Client: A phenylalanine sits in a loop between two strands of my target, an MD-2-related lipid-recognition domain-containing protein from Opisthorchiidae flukes. What suits the site around it?

The target sequence: MQTIILLIGVCCCSQVRGQPKWKDCSDRTGVVTTFTIKECPREPCVLAAGHKITGRIEFVSTRSHKDVVIWMSIPIVFGLRKWIKLPYPYSDGCRYATPHCPIQRGLKYTVEVQAIVPKVKYNGSAQLSLYDSKNYKIVCVDLRLIIQ

The starting 72-residue minibinder: QEYLFDEEFIKEIEEYVKSRGNYRAVTPRIDEDKDGKEEIVIIKIYDKNNNLVYTIIFDLKEGSLYIEPYKQ

Predicted starting complex, target first:
Amino acid sequence: MQTIILLIGVCCCSQVRGQPKWKDCSDRTGVVTTFTIKECPREPCVLAAGHKITGRIEFVSTRSHKDVVIWMSIPIVFGLRKWIKLPYPYSDGCRYATPHCPIQRGLKYTVEVQAIVPKVKYNGSAQLSLYDSKNYKIVCVDLRLIIQ
Amino acid sequence: QEYLFDEEFIKEIEEYVKSRGNYRAVTPRIDEDKDGKEEIVIIKIYDKNNNLVYTIIFDLKEGSLYIEPYKQ
């Protein structure tokens, strides 16, 4: 009977698979700490056109903002992006922010919102962006997604 | 919800290209099923030396978009 047990601990890295890959595109206006889409738990992020999805973004802003407007965008040609404001009421990020608006610089906020996936076929990068009503950027995430 | 890839958006792209000053767009349209309505719109974007630099393909029936650089 052999009783030698390897003490190589199983590193329980529970983070191996969880959420789609994303990049912070905020460019000094803030820092995204967490981003998830409930309907997209893994790569590749495949979304059904016209389907309701739930997105969650945790962030810290470097500036204060009175409000939050939620945008999606895709690249078209040479820096031109198609900008799509979420339909009301989902465009009003303050309805879904914890803590409540206004956004205070240096504090952590969570915005969790439902959105309707546009009725298009698409395979490429997209950005989810938070702006204030004066069109100042708060934060931005970039991800690969497939709409079908 | 409003479709992303409609005639208004095609016009926006054409006007954006024109506003750049160094590019031009040529937009052939294809009526694949011959019903008198164009289902495929192709925007070819040329630089000032007539090199094709982008091709944008819209399928207006399915609402799809493809963008690729042209290979020389």

Consultant: All structures and binding effects here are computed, not measured. The starting design has no reliable placement on the target.

Client: The first step changes the binder with p.Tyr16His in helix 1 and p.Lys44Arg in strand 2. What happens?

Consultant: Neither old residue has contacts we can trust. The pair ranks better and becomes the running best. Binder His16 lies against target Phe78, your loop phenylalanine, and Leu80, and hydrogen-bonds to the Phe78 backbone. Binder Arg44 makes no lasting contact, so histidine is the likelier contributor, though the changes are not separated.

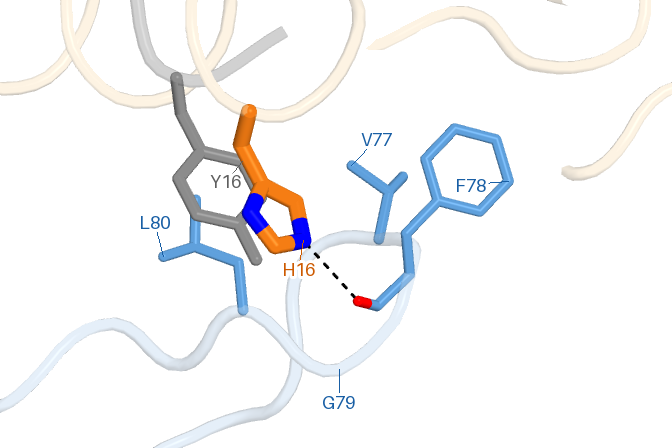
The p.Tyr16His change beside target Phe78 and Leu80, with the old side chain gray, the new one orange and target residues blue. In every panel, a dashed line is a polar contact in that particular model; the discussion ignores those that don't recur across predictions.

Client: And p.Tyr23Val with p.Leu65Tyr?

Consultant: Binder Tyr23, in strand 1, rests on target Phe78, while Leu65, in binder strand 4, grazes target Ile74, Ile76 and Val120 through Tyr122. The pair scores below the running best. Its placement becomes uncertain, and either change could be responsible.

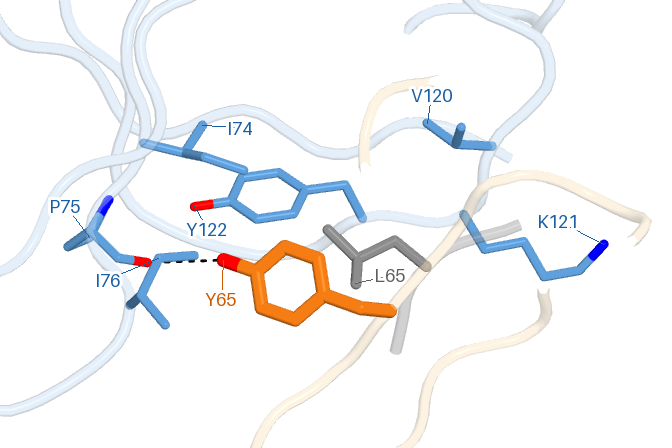
The p.Leu65Tyr change near target Ile74, Ile76 and Tyr122.

Client: What about p.Glu62Asp?

Consultant: This binder loop glutamate only brushes target Lys119. The change is computed to be favorable and is kept. Binder Asp62 forms a salt bridge with target Lys121, suggesting that the shorter side chain positions the same charge more usefully.

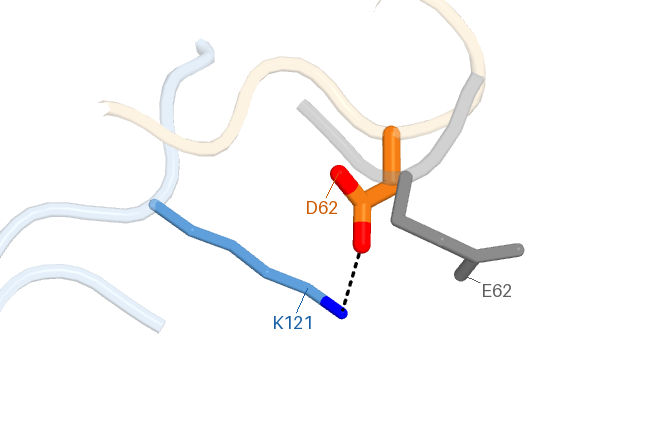
The p.Glu62Asp change beside target Lys121, with the old binder laid onto the new pose.

Client: How does p.Ile13Leu fare?

Consultant: Binder Ile13, in helix 1, contacts target Ile76. Leucine ranks worse, so isoleucine stays. The leucine touches both Ile76 and Leu80 of the target, so the contacts alone don't explain the drop.

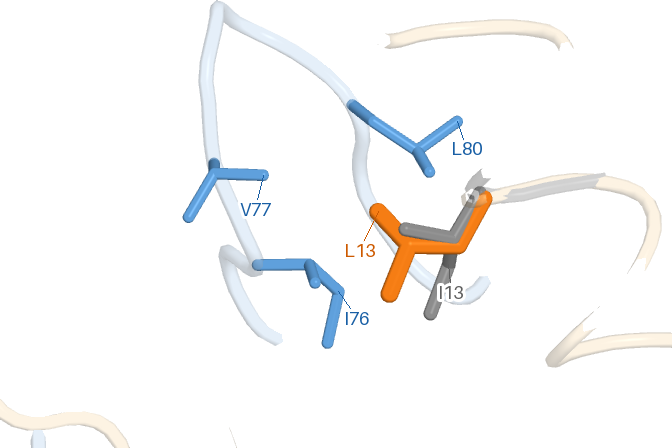
The p.Ile13Leu change near target Ile76 and Leu80.

Client: What does p.Tyr23Trp do where the binder's tyrosine meets target Phe78?

Consultant: It underperforms in silico. Tryptophan still meets Phe78, and binder Glu12 gains target Leu80, but binder Phe5 and Ile56 lose target Val120 and Val77, respectively. The larger ring may shift how the binder sits.

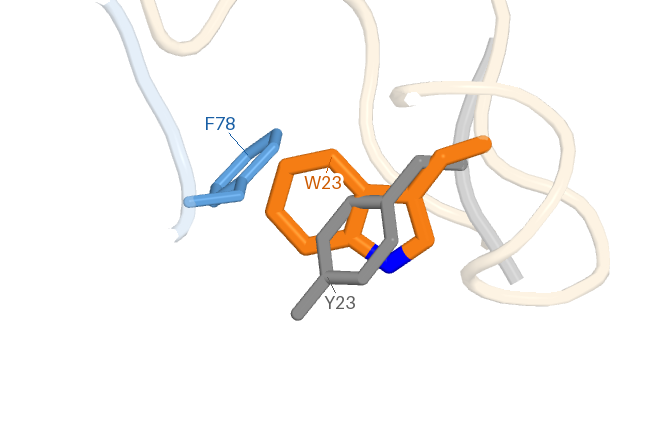
The p.Tyr23Trp change beside target Phe78.

Client: And p.Phe9Ile, in helix 1?

Consultant: Binder Phe9 lies against target Ile76 and Lys82. The variant scores far below the running best. It has no dependable pose, perhaps because isoleucine cannot span the surface that the flat ring covers.

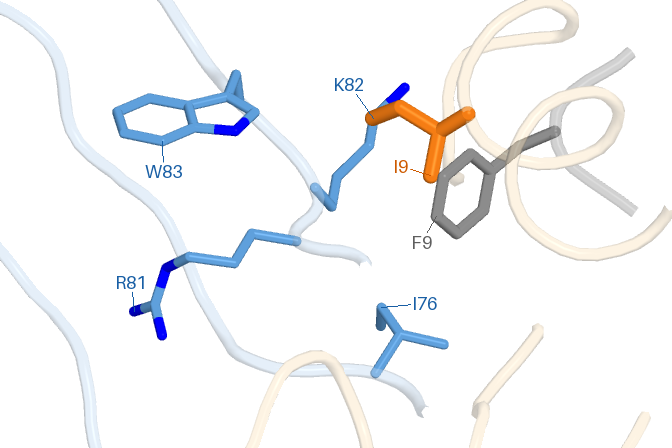
The p.Phe9Ile change near target Ile76 and Lys82, with the variant laid onto the earlier design's pose.

Client: What comes of p.Gly63Gln, in strand 4?

Consultant: Binder Gly63 shares a backbone-to-backbone hydrogen bond with target Lys121. The modelled interaction gets much stronger, making this the running best. Glutamine keeps that bond and adds packing against target Val120, although binder Phe5 loses target Lys82. The added surface probably helps, and replacing flexible glycine may also steady the strand.

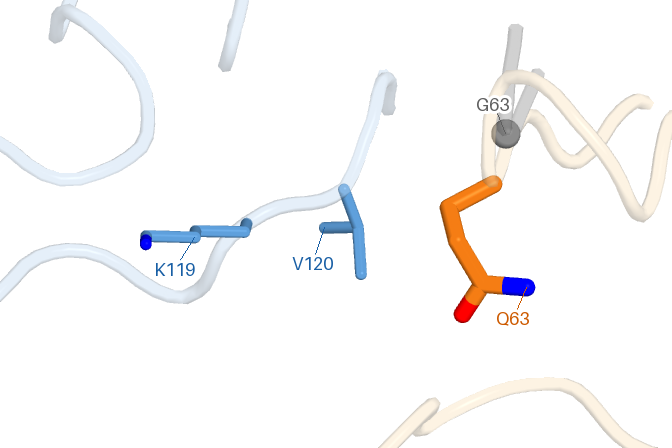
The p.Gly63Gln change near target Lys119 and Val120.

Client: Next door, binder Ser64 leans on target Lys121. How does p.Ser64Gly compare?

Consultant: It is computed to be unfavorable, so serine stays. Glycine hardly reaches that lysine, and it may loosen the strand as well as removing a side chain.

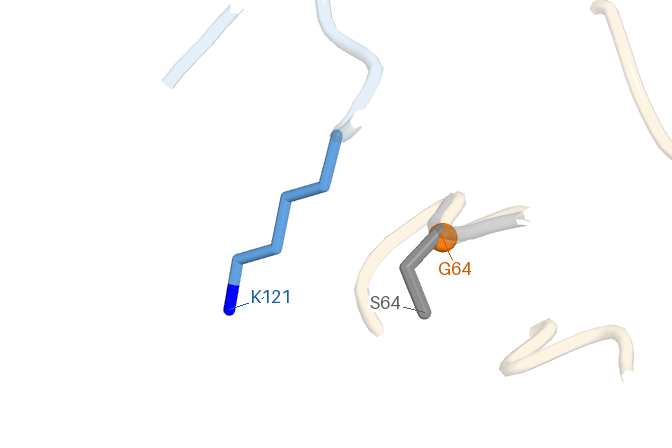
The p.Ser64Gly change beside target Lys121.

Client: What about p.Arg20Lys, in helix 1?

Consultant: Binder Arg20 sits against target Phe78. The ranking is essentially unchanged, and arginine is retained. Lysine touches the same ring, plausibly because both offer a long carbon stem with a positive tip.

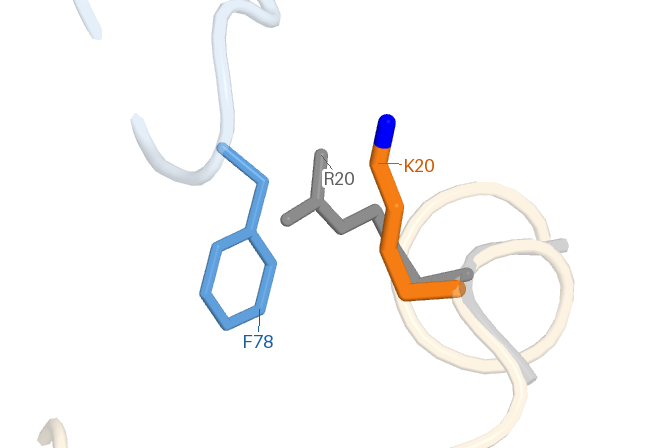
The p.Arg20Lys change beside target Phe78.

Client: And p.Phe5Tyr?

Consultant: Binder Phe5, in a loop, nestles against target Ile74 and Val120. Tyrosine ranks far worse. It merely skims Ile74, while binder Leu4 loses target Pro118 and binder Leu65 loses target Tyr122. The added hydroxyl seems a poor fit for this nonpolar patch.

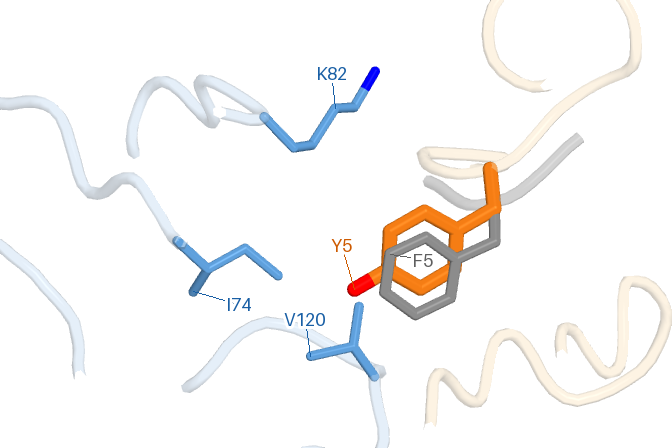
The p.Phe5Tyr change near target Ile74, Lys82 and Val120.

Client: What happens with p.Leu65Phe?

Consultant: In the running best, binder Leu65 contacts target Tyr122 and pairs its backbone with that of target Lys121. With phenylalanine, the modelled interaction gets weaker. The ring reaches target Ile74, Ile76 and Tyr122, but the backbone hydrogen bond is gone, and target Val77 trades binder Ile45 for binder Ile67. Extra bulk may disturb the strand pairing.

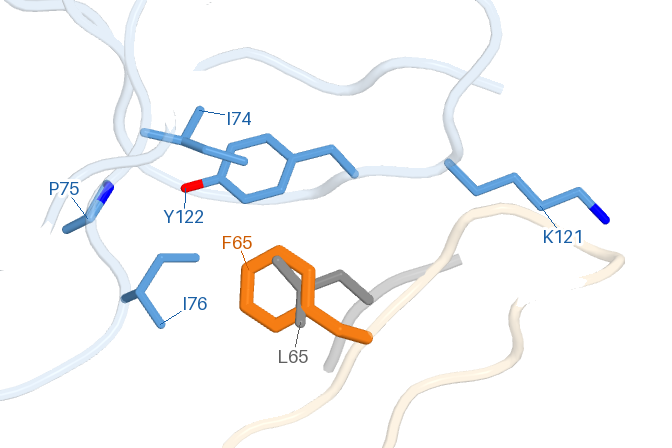
The p.Leu65Phe change near target Ile74, Ile76, Lys121 and Tyr122.

Client: How about the step combining p.Arg20Lys and p.Tyr54Phe?

Consultant: Both old residues touch target Phe78, and Tyr54, in binder strand 3, also touches target Val77. The pair underperforms in silico. All those contacts persist. Since the lysine alone makes little difference, suspicion falls on the missing tyrosine hydroxyl, though the contacts don't show why.

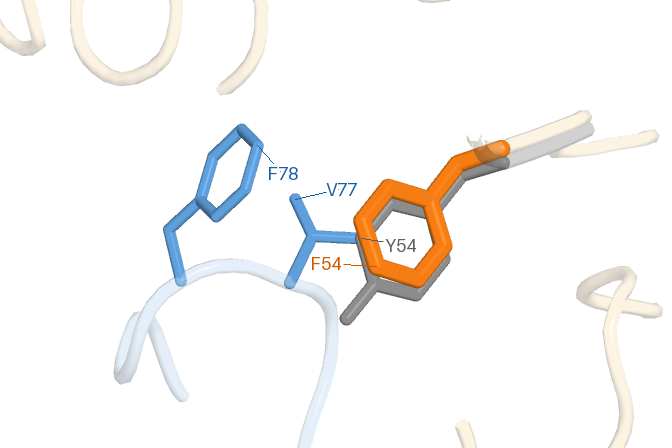
The p.Tyr54Phe change beside target Val77 and Phe78.

Client: And p.Arg20Phe, replacing the binder arginine that rests on target Phe78?

Consultant: That scores below the running best. The new ring still touches Phe78. Given that lysine is tolerated, the position may prefer a flexible, positively charged side chain.

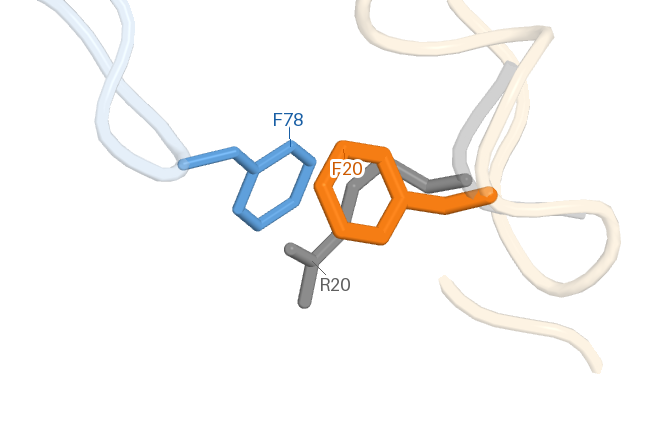
The p.Arg20Phe change beside target Phe78.

Client: What do p.Glu12Ile and p.Tyr23Gln do together?

Consultant: Binder Glu12, in helix 1, just grazes target Leu80, and binder Tyr23 lies on target Phe78. This step is computed to be strongly unfavorable. Isoleucine now packs against Leu80 and glutamine still meets Phe78, so the contacts offer no clear cause. Losing the aromatic ring may matter, but neither change is isolated.

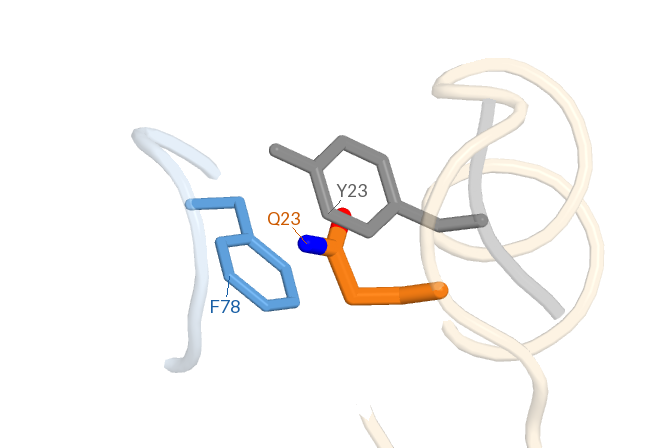
The p.Tyr23Gln change beside target Phe78.

Client: Where does p.Ile13Tyr land?

Consultant: Binder Ile13 by now touches both Ile76 and Leu80 of the target. The variant ranks far worse and cannot be placed reliably. Tyrosine may be too large, and since leucine also falls short, isoleucine's particular shape probably matters too.

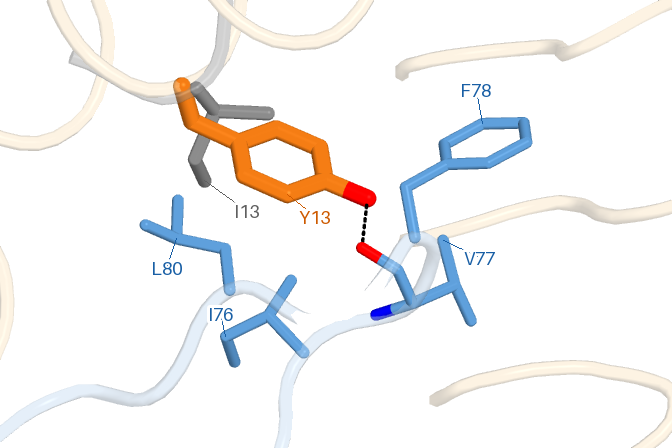
The p.Ile13Tyr change near target Ile76, Phe78 and Leu80.

Client: And p.Phe5Val, where the binder's ring meets target Ile74 and Val120?

Consultant: The modelled interaction gets much weaker. Valine holds no stable contact, and binder Leu4 loses target Pro118. Target Lys121 also loses its packing with binder Ser64 and its backbone bond to binder Leu65. Taken with the tyrosine result, this suggests a need for both reach and a nonpolar tip.

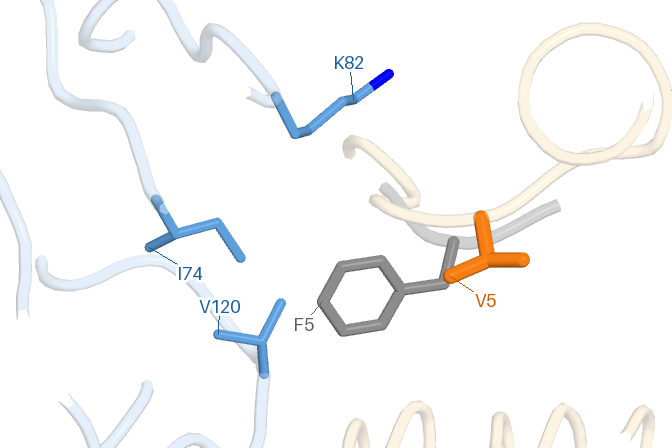
The p.Phe5Val change near target Ile74, Lys82 and Val120.

Client: Which design is best overall?

Consultant: The one carrying p.Tyr16His, p.Lys44Arg, p.Glu62Asp and p.Gly63Gln. It ranks far better than the start, with a confidently predicted interface.

Its sequence: QEYLFDEEFIKEIEEHVKSRGNYRAVTPRIDEDKDGKEEIVIIRIYDKNNNLVYTIIFDLKDQSLYIEPYKQ

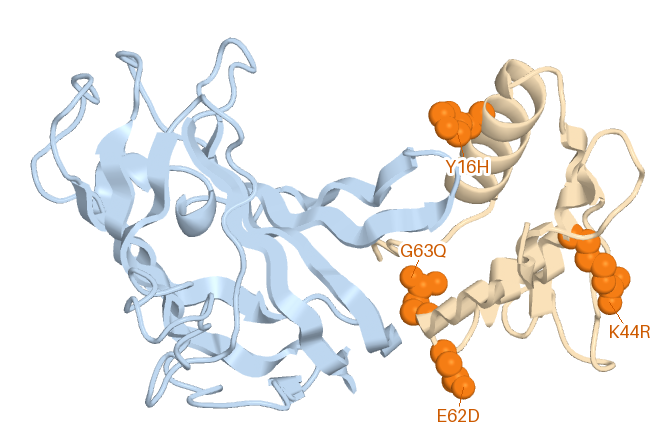
The whole final complex, with the target pale blue, the binder pale orange and side chains that differ from the start as orange spheres.

Client: So what does this target want from a binder?

Consultant: The predictions favor surrounding target Phe78. Binder His16, Val17, Arg20, Tyr23, Ile45 and Tyr54 do that, with histidine also bonding to the loop's backbone. Tyrosines appear to suit binder positions 23 and 54, and a long, positive side chain suits 20.

Nearby, the predictions favor closely fitted nonpolar groups: binder Phe5 on target Ile74 and Val120, binder Phe9, Ile13 and Ile67 on target Ile76, and binder Ile56 on target Val77. Binder Leu4 adds packing around target Ile84 and Pro118, and a backbone hydrogen bond to target Lys82.

They also favor backbone pairing with target Lys121 through binder Gln63 and Leu65, with Ser64 between them and the glutamine covering target Val120. Aspartate is preferred at binder position 62, although its salt bridge is not among the final contacts.

In the binder, avoid glycine at 63 or 64, smaller aliphatic replacements at 5 or 9, a hydroxyl on the ring at 5, and extra bulk at 13, 23 or 65. Touching more target residues does not by itself make the predicted interaction stronger.